User: The target is a bacterial 4-fold beta flower domain-containing protein, possibly just one domain of it: MNFYDCNGKAIAYLSDDKYIFLFSGKPVAYFSDDAIYGFNGKYLGWFQDGWMIALDGTRVFFTENATGGPMKPMKQMKQMKPMKSMQQMKPMRSMKSMLSLSWSSLSGTLFFEQ

The starting design is a 64-residue minibinder: DEDEEDEEEEEERRRRRNRKLEKEFFKVADPYIEARRRNGGKLSKEEERELDRATEEYERRRRQ

A model of the two together, with the target as the first chain:
Amino acid sequence: MNFYDCNGKAIAYLSDDKYIFLFSGKPVAYFSDDAIYGFNGKYLGWFQDGWMIALDGTRVFFTENATGGPMKPMKQMKQMKPMKSMQQMKPMRSMKSMLSLSWSSLSGTLFFEQ
Amino acid sequence: DEDEEDEEEEEERRRRRNRKLEKEFFKVADPYIEARRRNGGKLSKEEERELDRATEEYERRRRQ
Repeated sequence: MNFYDCNGKAIAYLSDDKYIFLFSGKPVAYFSDDAIYGFNGKYLGWFQDGWMIALDGTRVFFTENATGGPMKPMKQMKQMKPMKSMQQMKPMRSMKSMLSLSWSSLSGTLFFEQ
Repeated sequence: DEDEEDEEEEEERRRRRNRKLEKEFFKVADPYIEARRRNGGKLSKEEERELDRATEEYERRRRQ
């Protein structure tokens, strides 16, 4: 599974359903349930509805299965099921912000370097 | 035609090598990730250094 930025550029990929790598091969984060942690143990955000979401609720990356959120670039995604995100599914994190329809200012590798 | 097949085979070998390196890294990293999960997100400084060392070794091998 690949993670794409707001320009549709693939930034990272998921391996073993847990570990997140840059395409250079550098491991940068891991999942614990839907939470995303840097390798220093810092909570970076969470994954919801096919989106990687920063702590402020803004959307950092999308996947092929992402629904709702900001307009996705046409070349890098399939918008097959657009209505799920309209339900405003609740994040499971206790310190989470409200979901935003905005792209995050944390672009590219900056999200992982927090 | 034969050159195209050789390139595809080489790319496949490279992908298998990278997957093998990733699996070897996971075996080293998994205990630290699990320990951090159990300890409220914290590792000792020694454990952090060991995880960093394993990550650097994996990256070094990946670049070869």

What is the site like?

Reply: It is rich in aromatic side chains. The target's strands contribute Tyr13, Ser15, Lys18, Tyr19, Phe21, Tyr30, Ser32, Tyr37 and Gly41, and its loops add Asp16, Ser24, Gly25, Lys26, Pro27, Phe39 and Asn40. All structures and outcomes here are computed, with no experiment behind them. Each design is compared with the reference, the best so far. Initially that is the starting design, which cannot be placed reliably on the target.

User: Does the design with A29E, I33R and E59V bind better than the reference?

Reply: No, predicted binding declines. Two nonpolar residues in the binder's first helix become charged, and its second helix loses a glutamate. Neither design has a dependable pose, so contacts cannot explain the decline.

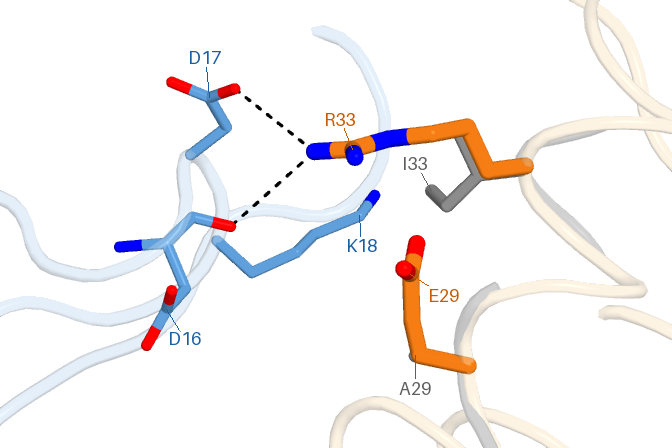
I33R and A29E near target Asp16, Asp17 and Lys18, with the old binder laid onto the new pose; old side chains are gray, new ones orange and target residues blue. Each close-up shows one of several predicted models, with close polar atoms joined by dashes; the description keeps to bonds found in a majority of the models.

User: Would E46A be a step backward?

Reply: No, the prediction is more like standing still. Removing this negative charge from the binder's second helix leaves its placement just as uncertain.

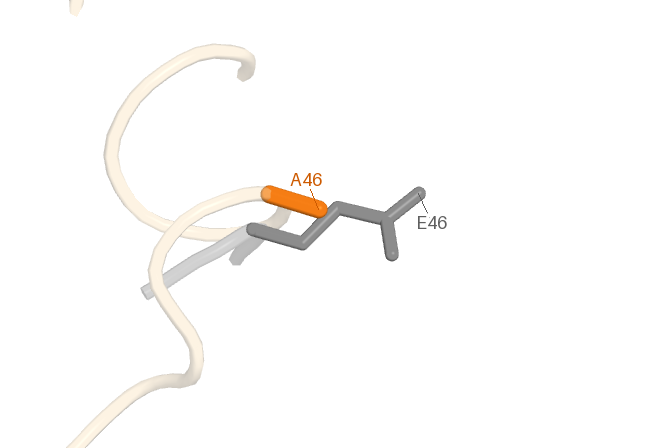
E46A, with no target residue close enough to draw.

User: Could E50L cost the binder some grip?

Reply: No, the modelled grip stays about as before. A hydrophobic leucine replaces another second-helix glutamate, but no clear binding position emerges.

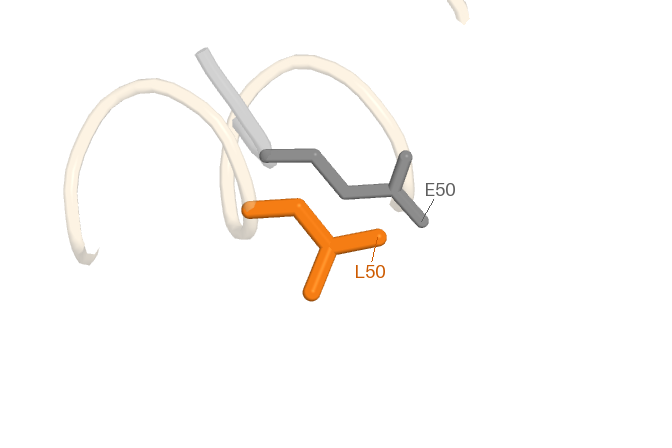
E50L, with no target residue near enough to show.

User: Do D1S, A35L and L43I together improve binding?

Reply: No, predicted binding is on a par. Binder positions 1 and 43 lie in loops and 35 in the first helix, and the pose remains unresolved after these swaps.

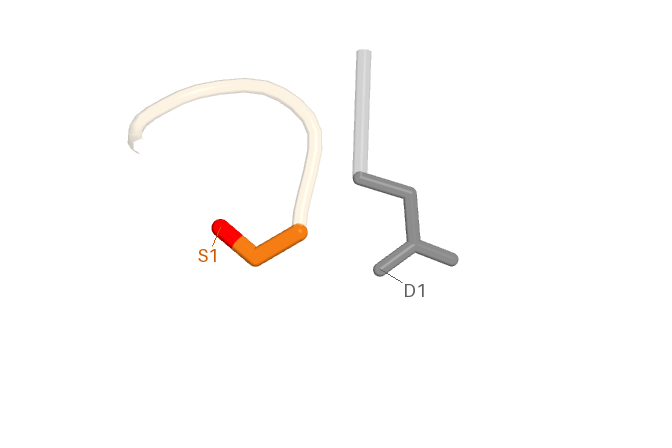
D1S, with no target residue within drawing range.

User: Would F26M, R36T and R37N set the binder back?

Reply: No, it is predicted to stay about level. These first-helix mutations do yield a defined pose, with binder Met26 resting against target Ser15, Asp16, Tyr19 and Phe21. Binder Thr36 only grazes target Tyr30, and binder Asn37 brushes target Ser32, Met89, Lys90 and Pro91. The pose brings no clear advantage, so the starting design remains the reference.

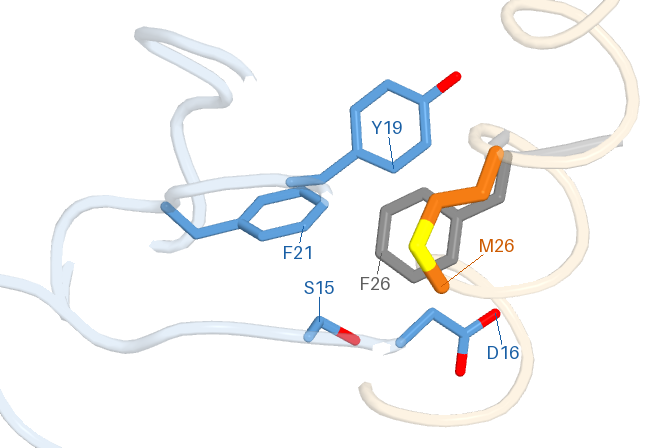
F26M beside target Ser15, Asp16, Tyr19 and Phe21, with the old binder laid onto the new pose.

User: Could F25M, A29G and I33M loosen the grip?

Reply: Yes, the predicted grip loosens. All three lie in the binder's first helix, which glycine could destabilize. That is only a possibility, since the mutations come together and neither design has a reliable pose.

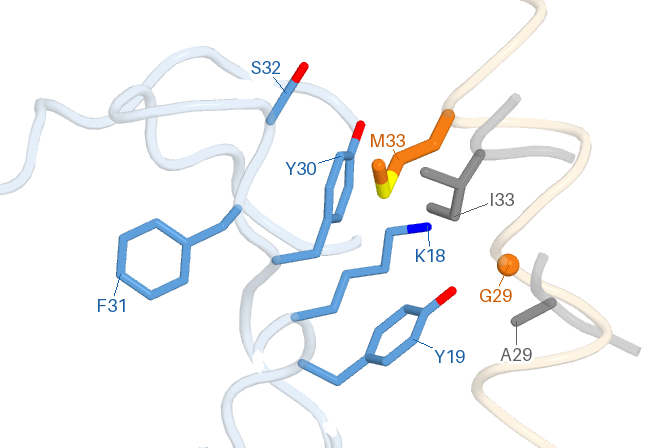
I33M and A29G with target Lys18, Tyr19, Tyr30, Phe31 and Ser32.

User: Does F26I improve on the reference?

Reply: Yes, predicted binding improves, and this design becomes the reference. The previously unplaced binder settles with Ile26, in its first helix, against target Asp16, Tyr19 and Phe21. Methionine reaches the same patch in the F26M design, which suggests that a nonaromatic hydrophobic side chain fits against these rings more readily than phenylalanine.

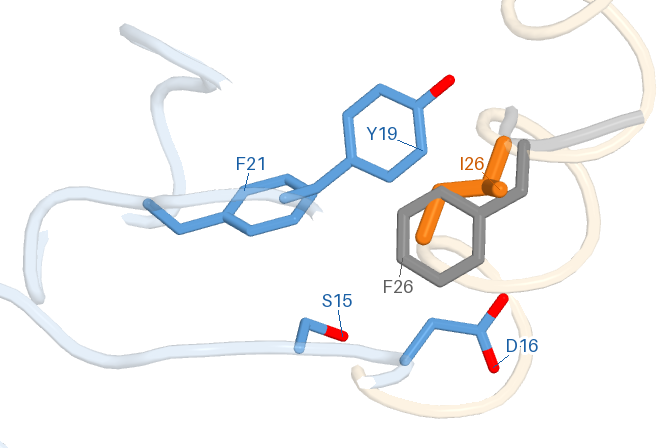
F26I beside target Ser15, Asp16, Tyr19 and Phe21.

User: Would R62M be a step backward?

Reply: No, computed binding hardly moves. Arg62, in the binder's second helix, lies against target Gly25, whereas methionine only skims Ser24 and Gly25. Binder Ile33 also trades target Phe39 for Tyr19. The arginine seems to add little in this design, and the reference is unchanged.

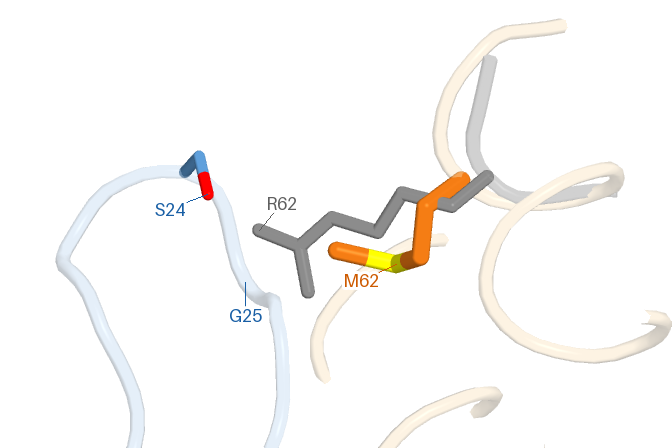
R62M near target Ser24 and Gly25, with the old binder laid onto the new pose.

User: Could E10R, I33L and E59Y weaken the binder's hold?

Reply: No, the predicted hold tightens, and all three carry forward. In the binder's first helix, Leu33 keeps isoleucine's contacts with target Tyr30 and Phe39, adds Tyr19, and forms a backbone hydrogen bond to Tyr30. In its second helix, Tyr59 lies against target Lys26 and Pro27, which glutamate scarcely reaches. Binder Arg37 also gains contact with target Tyr37, while binder position 10 has no lasting contact either way.

Leucine suits helices and aromatic rings pair well with proline, so both are plausible contributors, but neither is tested alone.

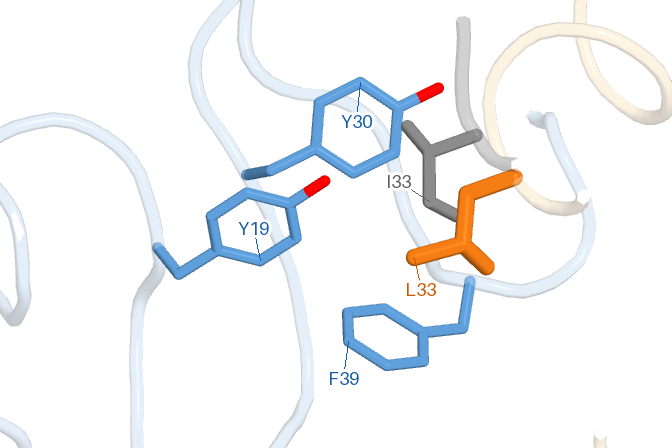
I33L among target Tyr19, Tyr30 and Phe39.

User: Against this reference, does R62M improve binding?

Reply: No, predicted binding declines sharply. Binder Arg62 now hydrogen-bonds to target Tyr13 as well as contacting Gly25. Methionine loses that bond and keeps only a glancing contact with Gly25. The bond probably explains why the same mutation is harmless earlier and costly here: a residue's value depends on the design around it.

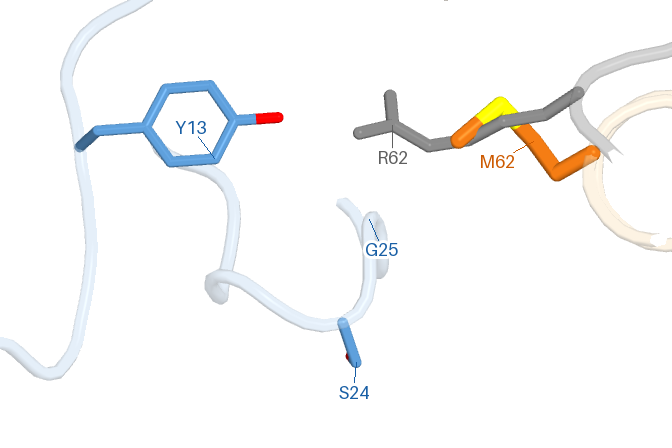
R62M with target Tyr13, Ser24 and Gly25.

User: Would Y58T set the binder back?

Reply: Yes, modelled binding worsens greatly. Tyr58, in the binder's second helix, fits against target Phe21 and Gly25 and hydrogen-bonds to the Gly25 backbone. Threonine, apparently too short for either job, contacts target Pro27 instead.

The binder's first helix is affected too. Its Leu33 loses the backbone bond to target Tyr30, its Glu34 loses a salt bridge with target Lys18, and its Asp30 comes near the like-charged target Asp16. Binder Arg36 moves its hydrogen bond from the target's Phe39 backbone to Tyr30, and binder Ala29 gains contact with target Tyr19, evidently without compensating.

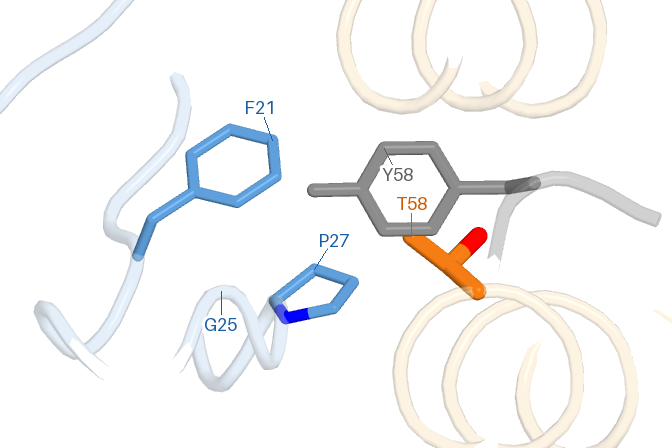
Y58T beside target Phe21, Gly25 and Pro27.

User: Could R37S cost some grip?

Reply: Yes, the computed grip loosens. At this first-helix position, both arginine and serine hydrogen-bond to target Tyr30 and touch Tyr30 and Tyr37, so the contacts do not explain the loss. The reference keeps Arg37.

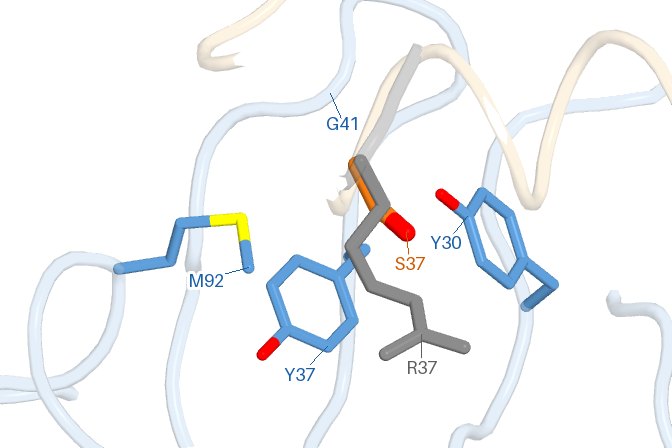
R37S with target Tyr30, Tyr37, Gly41 and Met92, with the old binder laid onto the new pose.

User: Does the I26K design bind better?

Reply: No, predicted binding is far worse. Binder Ile26 nestles against target Tyr19 and Phe21, but with lysine the binder can no longer be placed reliably. Although target Asp16 is nearby, burying a charge at this aromatic patch probably costs too much.

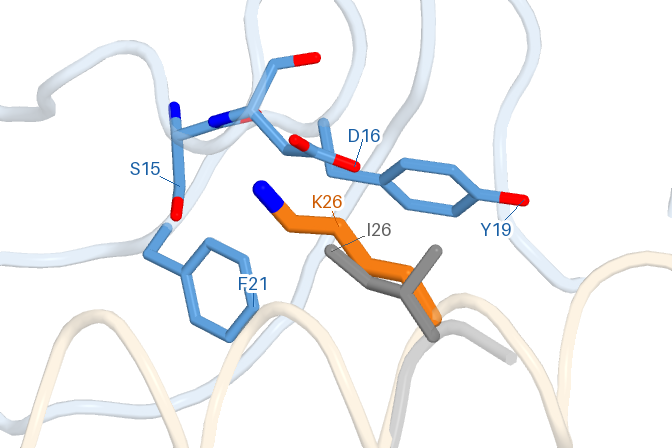
I26K near target Ser15, Asp16, Tyr19 and Phe21, with the variant laid onto the earlier design's pose.

User: Would R19V, E22Y and D30Y be a step backward?

Reply: Yes, a large one in the prediction. In the reference's first helix, Arg19 leans on target Tyr13. Binder Glu22 hydrogen-bonds to target Tyr13 and Ser15 and contacts Tyr13 and Phe21. Binder Asp30 forms a salt bridge with target Lys18, and both touches and hydrogen-bonds to Tyr19. The mutated design has no dependable pose. Lost polar pairings and added bulk are likely causes, though no single mutation can be blamed.

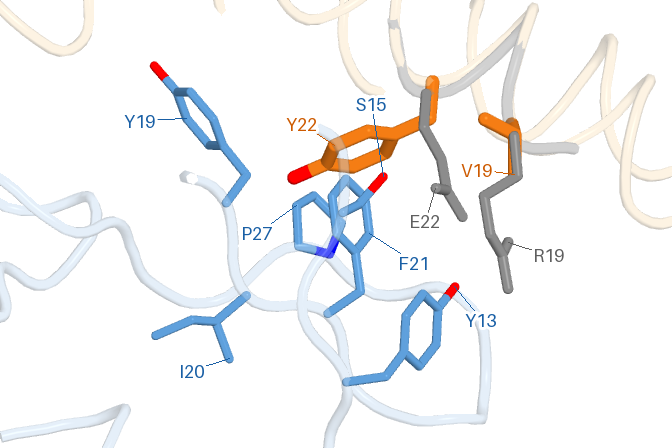
E22Y and R19V with target Tyr13, Ser15, Tyr19, Ile20, Phe21 and Pro27, with the variant laid onto the earlier design's pose.

User: Could Y32L loosen the grip?

Reply: No, the predicted grip tightens, and this becomes the reference. Neither tyrosine nor leucine at this first-helix position touches the target consistently, and binder Arg37 loses its packing against target Tyr30. The contacts leave the gain unexplained, though leucine's preference for helices might help indirectly.

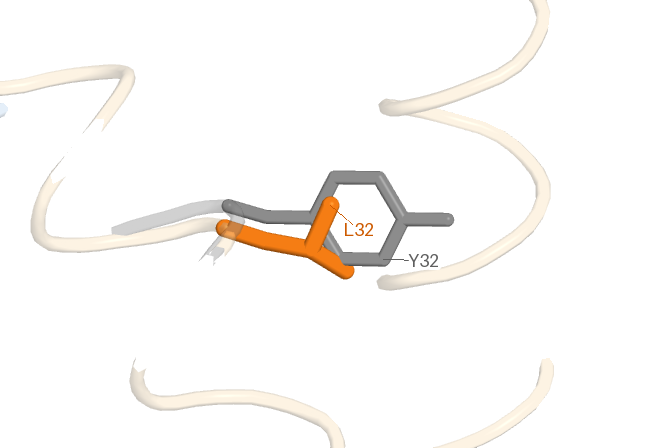
Y32L, with no target residue close enough to draw.

User: Does T55I improve on the reference?

Reply: No, predicted binding falls steeply. Thr55, in the binder's second helix, has no persistent target contact. Isoleucine reaches target Pro27 and Phe39, and the pose shifts. Binder Phe25 gains target Tyr19 and Phe21, and binder Ala29 gains Tyr19. However, binder Ile26 loses target Phe21, binder Leu33 loses its backbone bond to target Tyr30, and binder Glu34 loses its salt bridge with target Lys18. The new hydrophobic contact seems to displace more valuable ones.

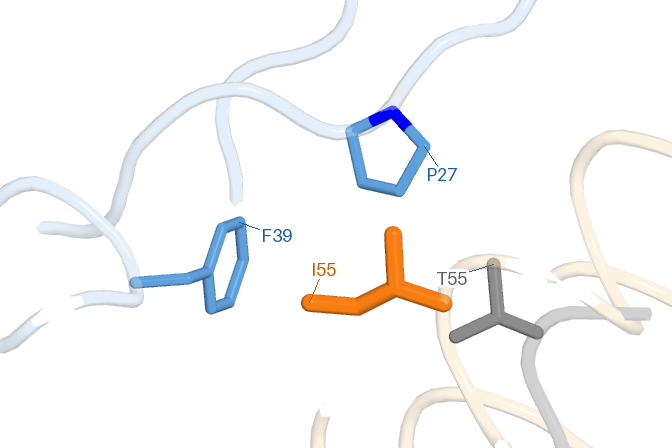
T55I beside target Pro27 and Phe39.

User: Which design is best overall?

Reply: The one carrying E10R, F26I, Y32L, I33L and E59Y. It has a confidently modelled interface and is predicted to bind far better than the start.

Its sequence is: DEDEEDEEEREERRRRRNRKLEKEFIKVADPLLEARRRNGGKLSKEEERELDRATEEYYRRRRQ

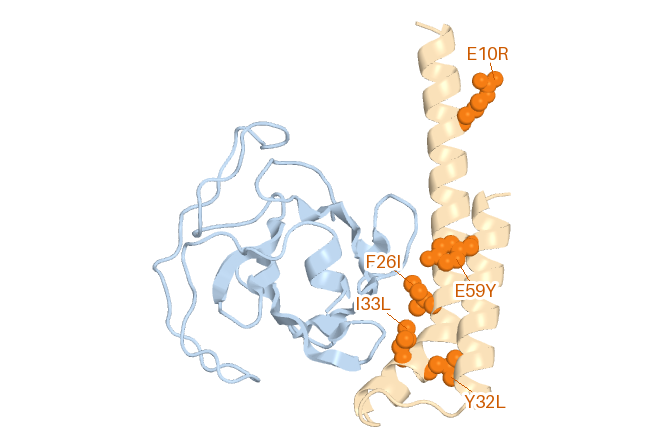
The whole final complex, with the target pale blue, the binder pale orange and the side chains that differ from the start as orange spheres.

User: What does this target want from a binder?

Reply: The predictions favor a hydrophobic center on the binder's first helix. That means Ile26 against target Tyr19 and Phe21, binder Leu33 against target Tyr19 and Phe39, and binder Phe25 against target Pro27 and Phe39. Of these, isoleucine at 26 has the most direct support.

Around that center, they favor matched polar side chains. Binder Glu22 bonds to target Tyr13 and Ser15, binder Asp30 and Glu34 pair with target Lys18, and binder Arg36 and Arg37 bond to the target's Phe39 backbone and Tyr30, respectively. On the second helix, they favor long reach: binder Tyr58 to target Phe21 and Gly25, binder Tyr59 to target Lys26 and Pro27, and binder Arg62 to target Tyr13. Leucine is preferred to tyrosine at binder position 32, despite lacking a steady contact.

In the binder, the predictions argue against lysine at 26, shortening Tyr58 or Arg37, replacing Arg62 once it has its hydrogen bond, making R19V, E22Y and D30Y together, and adding hydrophobic bulk at 55 that shifts the pose.